The target is NusB, a transcription antitermination protein from Actinomycetes.

Target sequence: MGARSKARKKAMDLLYEAEQKNIDFGEMLDISNRRDATKVQKLSENDYANAIVAGVHENYYRIQDVLDANLRGWTSDRLFPVDRAILRIALWELLYTDTKPEVVRSEALSLAGEYGSDDAVSFIGGIIGSVVRDAPESE

The starting binder, an 85-residue minibinder and the first baseline: SDADEAERERYRREEYRLANEFYRLAQEVERRGGANASPADFAEIKRFYYEIADLIAESNNDEESFRKVLRAYRRAIRFARRLLQ

Folding the sequences together gives this model.
């Protein structure tokens, strides 16, 4: 697993933990930084994992709006929490980074297949596809 | 340490698996509505969510904390399954 793939997995875990603990993602980032500071060796994935969490935090409402617009009769609070965390990461990368959409999709589906709900691959793939299709320059 | 991180990863993977199962069962209970579940049953589902949330909030990400969370999910799953029998 490459450094960015590990970073996405770490970010997924942090976003999940934050929502389960009812703490905001900024506070979770501070906690994560303190945990990382106690380790003998800094891991290469930490920088990008922190960038993801910070980006999702700073753009929370925009990402939430995009997510809600693409749920087709679902509300985001009824999603399996791991699936929601994967989607927040994917949407941040699609909206705020130069990561190619096919890479975002591939990485999100890898996480969904390993950690998500039974339907996560199809569900998350559909949402990413909808967001990419509706974005004027996502290709 | 790397060993501690690997142990936390194994516990977190199991947590995700059990959480997914409980979440699926709780949604099925809710979807069936009042036909087979009372308001008290829905309240008990919510109590499991609160209990698990408290255990996660109290967690030091150590083995005992993870085991408490997993035990709580297992009890929640058993309860939800009984409602769906």
């Amino acid at each position: 697993m490459g450094a960015r793939s590990k970073a996405r997995k770490k970010a997924m875990d942090l976003l999940y933990e934050a929502e389960q603990k009812n703490i905001d993602f900024g506070e979770m980032l501070d906690i994560s930084n303190r945990r990382d500071a106690t380790k003998v060796q800094k891991l290469s994935e930490n920088d990008y994992a922190n960038a993801i969490v910070a980006g999702v935090h700073e753009n929370y409402y925009r990402i939430q709006d995009v997510l809600d617009a693409n749920l087709r009769g679902w509300t985001s609070d009824r999603l399996f929490p791991v699936d929601r965390a994967i989607l927040r990461i994917a949407l941040w990368e699609l909206l705020y980074t130069d990561t190619k959409p096919e890479v975002v999709r591939s990485e999100a589906l890898s996480l969904a297949g390993e950690y998500g709900s039974d339907d996560a691959v199809s569900f998350i793939g559909g949402i990413i596809g909808s967001v990419v299709r509706d974005a004027p320059e996502s290709e | 340490s790397d060993a501690d991180e690997a142990e936390r990863e194994r516990y977190r993977r199991e947590e995700y698996r059990l959480a997914n199962e409980f979440y699926r069962l709780a949604q099925e209970v809710e979807r069936r509505g009042g036909a087979n579940a009372s308001p008290a049953d829905f309240a008990e589902i919510k109590r499991f969510y609160y209990e698990i949330a408290d255990l996660i909030a109290e967690s030091n990400n150590d083995e005992e904390s993870f085991r408490k969370v997993l035990r709580a999910y297992r009890r929640a799953i058993r309860f939800a399954r009984r409602l769906l029998q």

Every structure and every binding outcome described here is computed, not measured in a lab.

Suppose the starting design takes on Y16T/A57K. Is it predicted to hold onto the target more firmly?

No, far less firmly, by prediction, so the starting design remains the baseline. In that baseline, the binder's Y16 sits in helix 1 and packs against the target's M12, Y16, V82 and Y115, with a hydrogen bond to the target's D13. A57, in helix 2, only grazes the target's K21. With both substitutions in place, the model no longer settles on a trustworthy placement for the binder. Threonine is small and has no ring, so it probably can't fill the space tyrosine occupied. K57 also puts a positive charge near the positive K21, and the two effects can't be separated here.

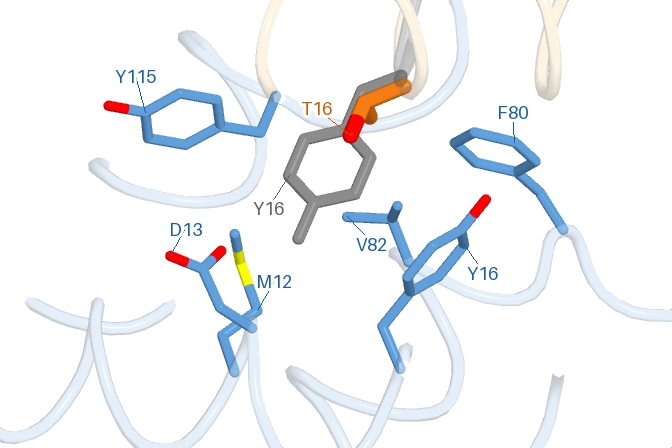
Y16T in close-up, the variant laid onto the earlier design's pose, with the old side chain in gray, the new one in orange and the target's M12, D13, Y16, F80, V82 and Y115 in blue. These views use one predicted model apiece and draw its polar contacts as dashes; some don't hold up in repeat predictions, and the text doesn't count them.

If E5D/A19D were adopted, would it be worth keeping for binding purposes?

No, predicted binding declines sharply with it, and the baseline stands. Both positions are in helix 1. The binder's E5 forms a salt bridge with the target's K39, and A19 packs against the target's F80. E5D keeps the negative charge on a shorter side chain, while A19D swaps a small nonpolar group for a charged one. The binder's position becomes uncertain in the model, so the new contacts can't be read. A plausible reason is that a charge at 19 suits the greasy ring of F80 poorly.

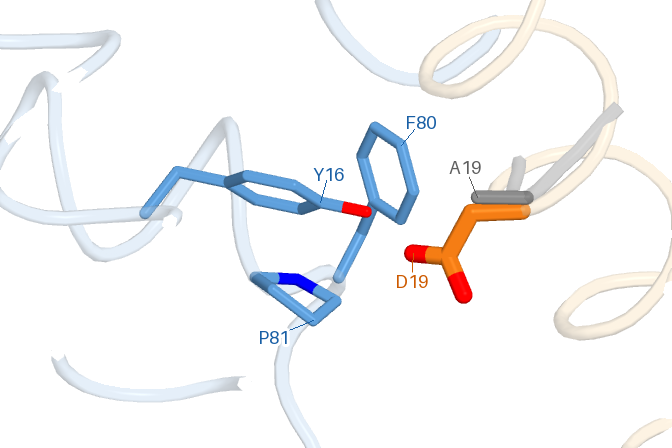
A19D in close-up, the variant laid onto the earlier design's pose, with the target's Y16, F80 and P81.

True or false: Y16H/N20D makes the baseline a weaker binder of the target, as far as the model can tell.

True, it is predicted to become much weaker, and it is set aside. The binder's Y16 again gives up its packing on M12, Y16, V82 and Y115 and its hydrogen bond to D13. One helical turn along, the binder's N20 packs on the target's F80 and S117. No dependable pose comes back for this design either. Histidine does have a ring, but a smaller and more polar one, which may cover this mostly nonpolar patch less well. N20D also adds a negative charge beside F80, so the blame may be shared.

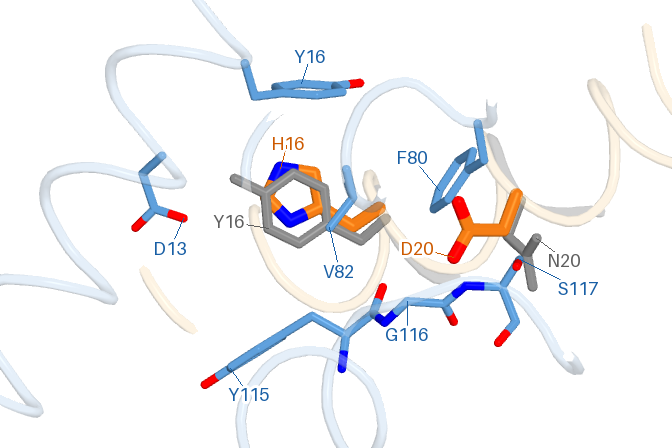
Y16H and N20D in close-up, the variant laid onto the earlier design's pose, with the target's D13, Y16, F80, V82, Y115, G116 and S117.

Suppose the baseline carries Y23F/Y49G instead. Would it be expected to grip the target more firmly?

Yes, more firmly, according to the prediction, and both substitutions carry forward into a new baseline. The binder's Y23, in helix 1, packs on the target's F80 and P81 and makes a hydrogen bond to the backbone of R78. F23 loses that hydrogen bond and packs on L79 and F80. Position 49, in helix 2, has no steady contact with the target before or after. Phenylalanine's fully nonpolar ring may simply suit the L79 and F80 surface, though the gain belongs to the pair and could owe something to Y49G.

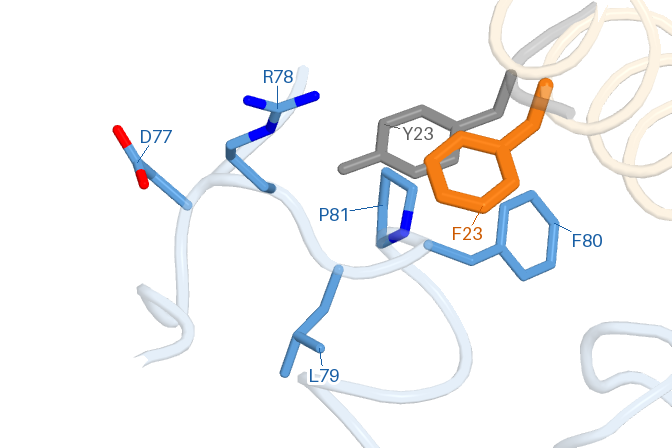
Y23F in close-up, with the target's D77, R78, L79, F80 and P81.

With those two in place, would E15M/E21D be worth adopting for binding purposes?

Yes, predicted binding improves by a large margin, and both substitutions join the baseline. The surprise is that neither residue touches the target steadily afterward. The binder's E15 had a hydrogen bond to the target's Y16, and M15 has none; position 21 makes no steady contact either way. What changes is the pose. As the binder shifts, its R12 gains a salt bridge with the target's D13, N20 gains a hydrogen bond to the backbone of Y115, and F23 adds packing on P81. E9 also moves out of its uncomfortable closeness to D13, another negative charge. The costs are R13's hydrogen bond to Y115 and A19's packing on F80. The better pairing of charges around D13 probably helps, but the contacts don't show which substitution caused the shift.

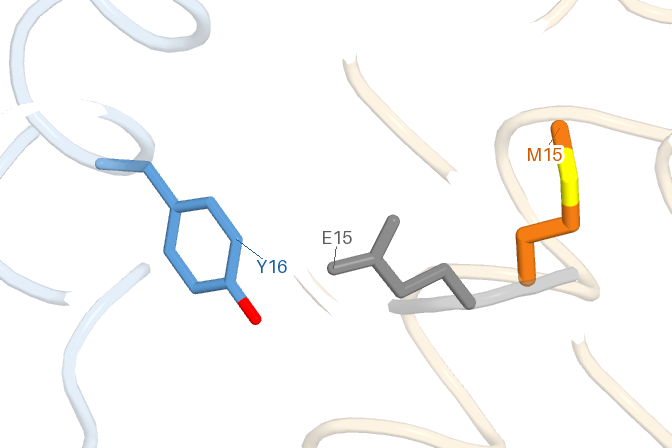
E15M in close-up, with the target's Y16.

True or false: adding R13F/Q27W to this new baseline is predicted to weaken its hold on the target.

True, it becomes far weaker in the prediction, and the baseline is unchanged. The binder's R13, in helix 1, packs on the target's E114 and Y115, and F13 still touches the same two residues. Further along the helix, the binder's Q27 makes a hydrogen bond to the backbone of R78; W27 packs on R78 instead. One possible reason is that a nonpolar ring is a poor partner for the charged E114. The loss at Q27 may matter too, and this design can't tell them apart.

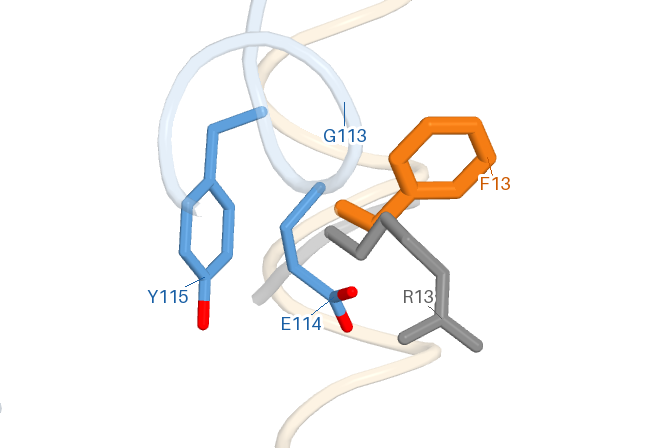
R13F in close-up, with the target's G113, E114 and Y115.

Suppose F23M/R24I goes into the baseline. Is the binder predicted to hold on more firmly?

No, much less firmly, so neither substitution is kept. The binder's F23 packs on the target's L79, F80 and P81, whereas M23 keeps only P81. Next door, R24 packs on F80, and I24 does the same. Since position 24 keeps its contact, the likelier weak point is position 23, where a flexible, ringless side chain has lost its hold on F80.

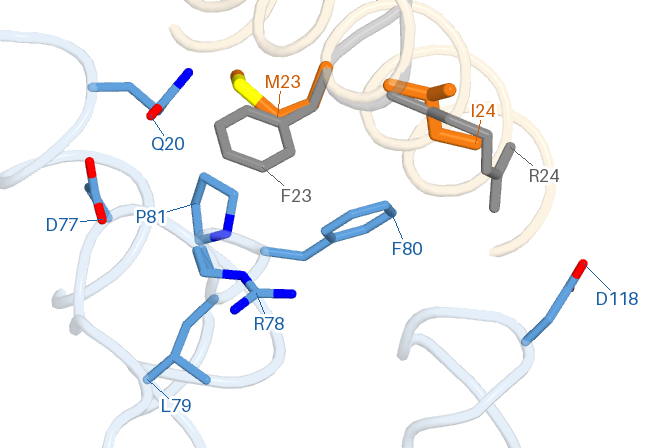
F23M and R24I in close-up, with the target's Q20, D77, R78, L79, F80, P81 and D118.

Would R24Y/A57R earn a place in the baseline on binding grounds?

No, predicted binding drops a long way, and the baseline stays put. In helix 1, Y24 packs on the target's F80 just as R24 did. In helix 2, the binder's A57 packs on the target's E17, while R57 reaches both E17 and R35. That brings two positive charges close together, and their repulsion is a reasonable suspect. The binder's R17 does gain a salt bridge with D118, but N20 loses its hydrogen bond to the backbone of Y115, and Q27 loses its own to the backbone of R78.

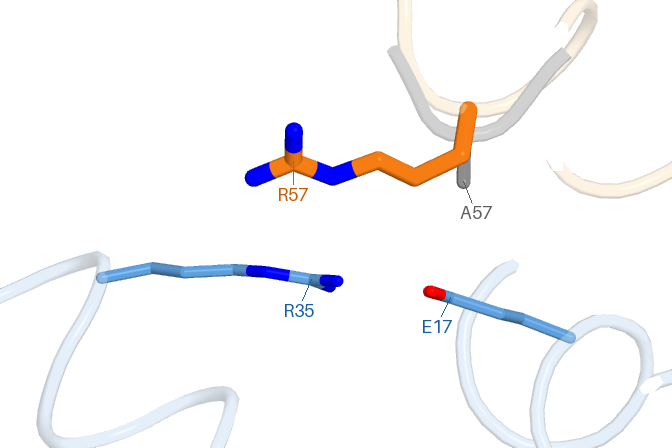
A57R in close-up, with the target's E17 and R35.

True or false: E5M/Y16S turns the baseline into a weaker binder, by the model's reckoning.

True, it is predicted to be far weaker, and the baseline holds its place. In the current pose, the binder's E5 pairs with the target's K6 in a salt bridge, which an uncharged methionine can't form. The binder's Y16 still packs on M12, Y16, V82 and Y115 and hydrogen-bonds to D13. With both gone, the model can't place the binder reliably. Serine is probably too small to replace the tyrosine ring, though the lost charge at position 5 may contribute.

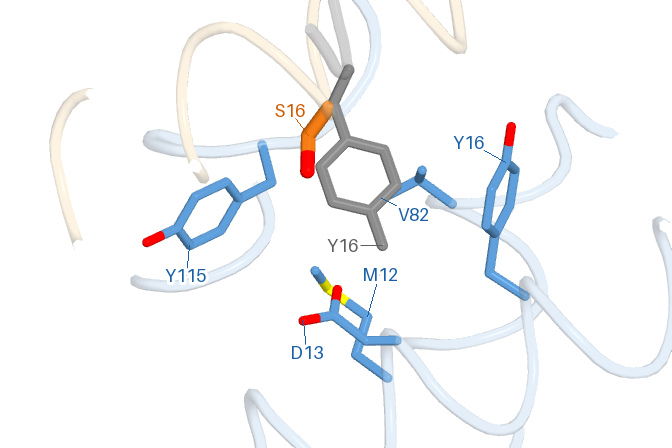
Y16S in close-up, with the target's M12, D13, Y16, V82 and Y115.

Suppose A19V/F23Y is tried on the baseline. Does the prediction give the target a firmer partner?

No, the hold is about as firm as before, and the baseline is kept. This looks odd on paper, because contacts are added. V19 packs on the target's Y16, which A19 hardly reached. Y23 keeps F23's packing on L79, F80 and P81 and adds hydrogen bonds to the backbone of D77 and L79. The binder's E9 and R12 each gain a hydrogen bond to Y115. The contacts don't explain why none of this shows up as stronger predicted binding.

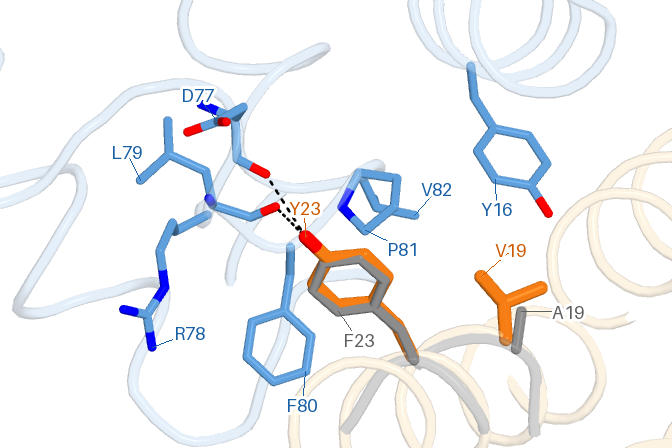
F23Y and A19V in close-up, with the target's Y16, D77, R78, L79, F80, P81 and V82.

Is R13I/A53V worth keeping, if predicted binding is the test?

No, binding is predicted to decline heavily, and the substitutions are dropped. Yet the listed contacts hardly move. I13 packs on the target's E114 and Y115, as R13 did, and in helix 2, V53 packs on the target's Y16 and Q20, as A53 did. The contact pattern alone can't account for the loss. A tentative reading is that position 13, beside the charged E114, is uncomfortable for a purely nonpolar side chain.

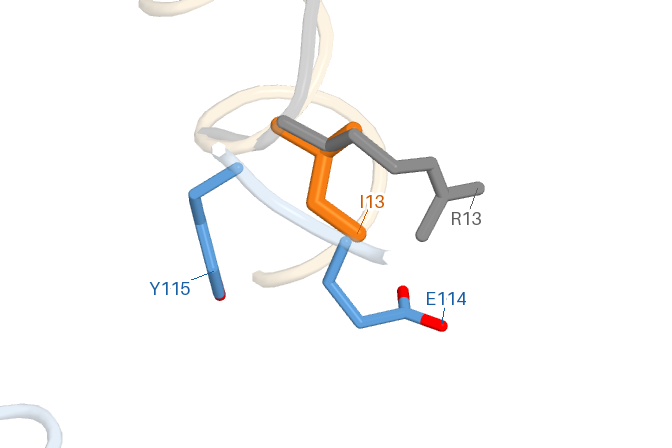
R13I in close-up, with the target's E114 and Y115.

True or false: F23E/Q27Y makes the baseline a weaker binder in the prediction.

False; predicted binding barely shifts, and the baseline carries on without it. Replacing an aromatic ring with a charged side chain sounds drastic, but E23 still packs on the target's F80 and P81 and gains a hydrogen bond to Q20. Y27 trades Q27's hydrogen bond to the backbone of R78 for packing on R78 itself. Elsewhere, the binder's E9 gains a hydrogen bond to Y115, and N20 loses its packing on F80. The retained touch on F80 may be what keeps position 23 serviceable.

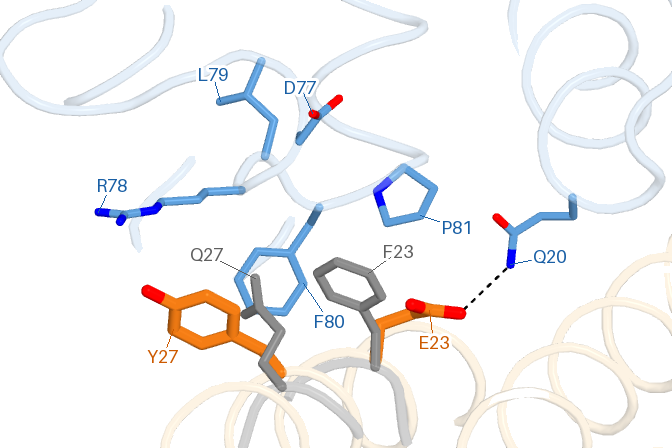
F23E and Q27Y in close-up, with the target's Q20, D77, R78, L79, F80 and P81.

Suppose R13Q/Y16A is built into the baseline. Would a firmer grip on the target be expected?

No, a far weaker one is predicted, and nothing carries forward. The binder's R13 starts out packed on the target's E114 and Y115, and its Y16 on M12, Y16, V82 and Y115, with the hydrogen bond to D13. After the change, the model offers no pose worth trusting. Alanine leaves only a stub where the tyrosine ring was, which is probably the larger injury, though R13Q changes at the same time.

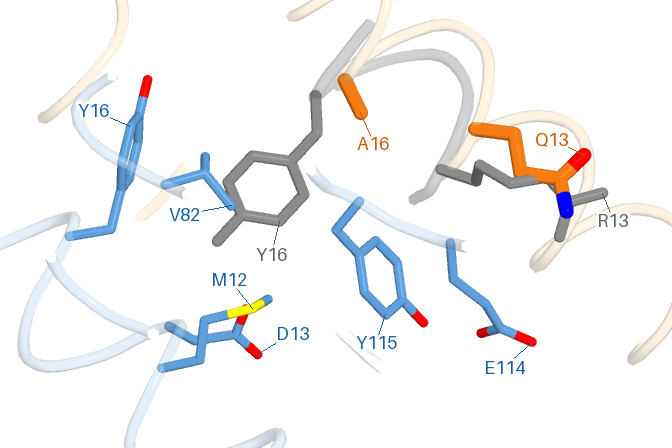
Y16A and R13Q in close-up, the variant laid onto the earlier design's pose, with the target's M12, D13, Y16, V82, E114 and Y115.

Should Y16M/E30R be adopted for the sake of binding?

No, predicted binding falls severely, and the baseline remains. The binder's E30, near the end of helix 1, has no steady contact with the target to lose. Y16M is the more telling half: methionine is sizable and nonpolar, yet the binder's placement again becomes unreliable. Methionine lacks both the aromatic ring and the hydroxyl group, so bulk alone is probably not enough here.

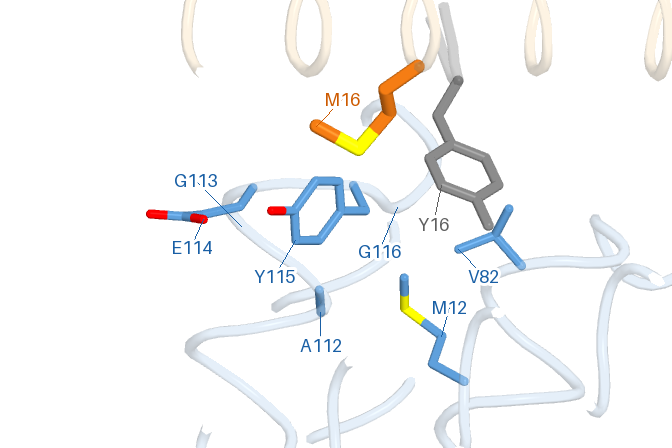
Y16M in close-up, the variant laid onto the earlier design's pose, with the target's M12, V82, A112, G113, E114, Y115 and G116.

True or false: the model expects Q27F/G49Y to weaken the baseline.

True, it becomes much weaker by prediction, and the baseline is retained. The binder's Q27 loses its hydrogen bond to the backbone of R78, and F27 finds no steady contact in exchange. Y49 doesn't hold the target either, where G49 just brushed Q20. Helix 2 loosens around them: Y50 and D54 lose packing on K21, and A53 loses packing on Q20. The binder's R8 and E9 also end up near like charges, K39 and D13, although E9 gains a hydrogen bond to Y115. The large ring at 49 may crowd helix 2 away from the target, but Q27F could share the blame.

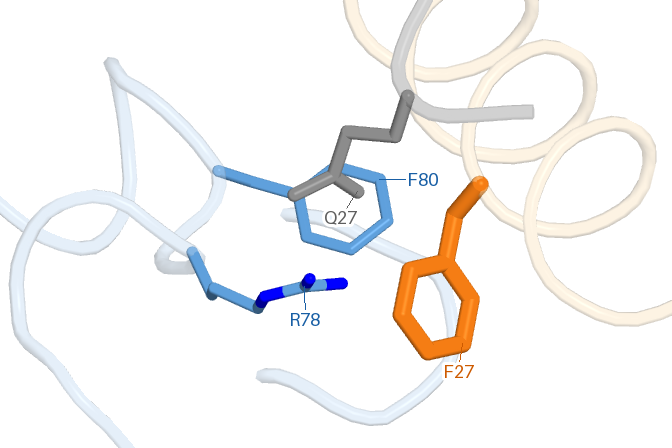
Q27F in close-up, with the target's R78 and F80.

Suppose F23H/Y50D enters the baseline. Is the binder predicted to cling more tightly?

No, considerably less tightly, and the baseline is unaltered. H23 packs only on the target's P81, losing F23's contact with L79 and F80. In helix 2, the binder's Y50 packs on K21, while D50 barely reaches K21 or Q20, despite carrying the opposite charge to the lysine. The binder's Y16 picks up some packing on D13, which evidently doesn't compensate. Losing the touch on F80 is a likely cause, with the weakened contact at 50 as another.

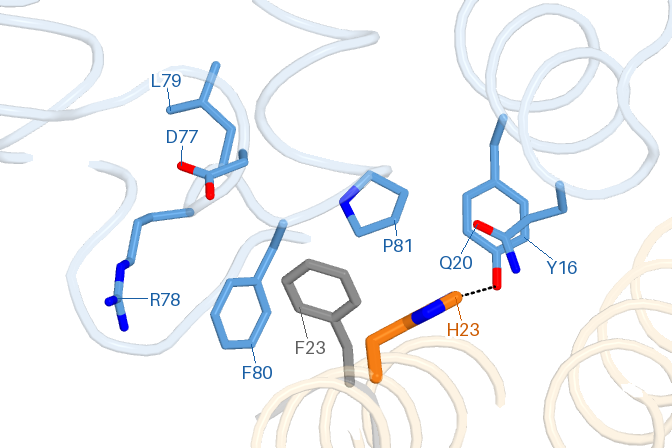
F23H in close-up, with the target's Y16, Q20, D77, R78, L79, F80 and P81.

Does R13Q/G49L deserve to be kept for binding?

Not especially; predicted binding barely changes, so the baseline stays. Q13 packs on the target's E114 and Y115, just as R13 does, and L49 grazes Q20 much as G49 does. The binder's E9 and R12 each gain a hydrogen bond to Y115, and R12 also packs on K9. Glutamine is uncharged but still polar, which may be why it is tolerated next to E114.

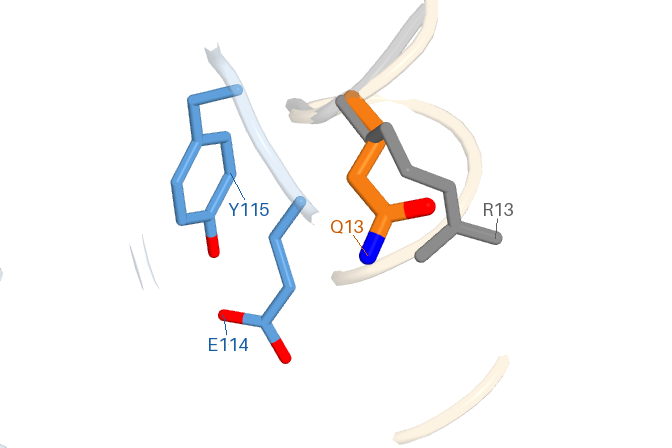
R13Q in close-up, with the target's E114 and Y115.

True or false: F23Y/D54G leaves the baseline a weaker binder, if the prediction is to be believed.

True, it is predicted to be far weaker, and the baseline is not replaced. Y23 keeps its packing on the target's F80 and P81 but loses L79. In helix 2, the binder's D54 packs on K21 and forms a salt bridge with it, while G54 has no side chain to do either. The binder's Q27 also loses its hydrogen bond to the backbone of R78, and E9 gains one to Y115. Since F23Y was harmless alongside A19V, the lost salt bridge is the stronger suspect.

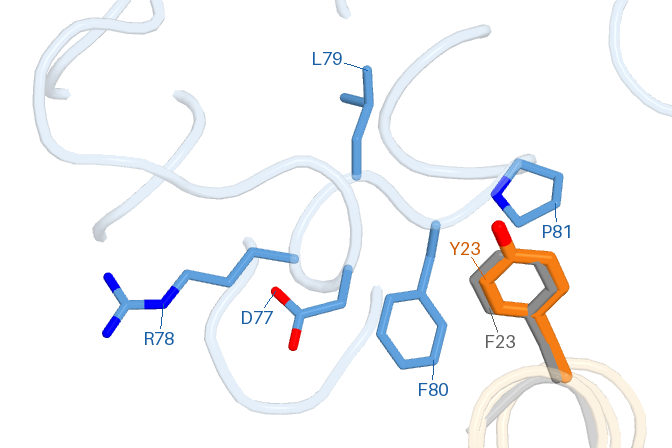
F23Y in close-up, with the target's D77, R78, L79, F80 and P81.

The best design overall is therefore the starting binder with Y23F, Y49G, E15M and E21D, predicted to bind far better than the start.

Its sequence: SDADEAERERYRREMYRLANDFFRLAQEVERRGGANASPADFAEIKRFGYEIADLIAESNNDEESFRKVLRAYRRAIRFARRLLQ

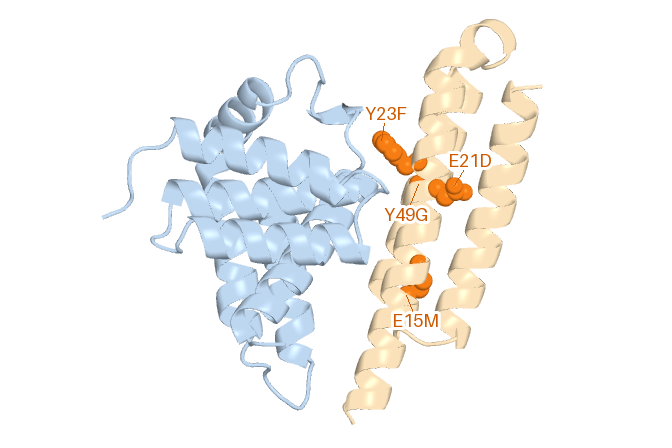
The whole final complex, with the target in pale blue, the binder in pale orange and the side chains that differ from the start as orange spheres.

What does this target want from a binder? Above all, the predictions favor a tyrosine at position 16 of helix 1, set among the target's M12, Y16, V82 and Y115 with a hydrogen bond to D13. Threonine, histidine, serine, alanine and methionine all fare far worse there, each alongside a second substitution.

Position 23 favors a side chain that stays against F80. Phenylalanine does this in the best design, and tyrosine and glutamate can hold level. Methionine and histidine lose that contact and come out worse, though never as lone changes. Position 13, beside E114, seems to want a polar side chain: arginine or glutamine serves, while phenylalanine and isoleucine appear in designs that fall far behind.

Charge deserves care. The best design pairs the binder's E5 with K6, R12 with D13, and D54 with K21, and the predictions favor keeping these matches. Adding positive charge at 57 looks risky near K21 and R35, as does adding negative charge at 19 or 20 beside F80. At position 27, glutamine's hydrogen bond to the backbone of R78 looks useful but not essential, since tyrosine holds level in one pairing while tryptophan and phenylalanine appear in losing ones. In helix 2, a small or modest residue at 49 seems safer than tyrosine.

Finally, a substitution need not touch the target to matter. The largest predicted gain comes with E15M/E21D, where the whole binder shifts and other residues make the new contacts. It pays to check the entire pose, not just the residue that changed.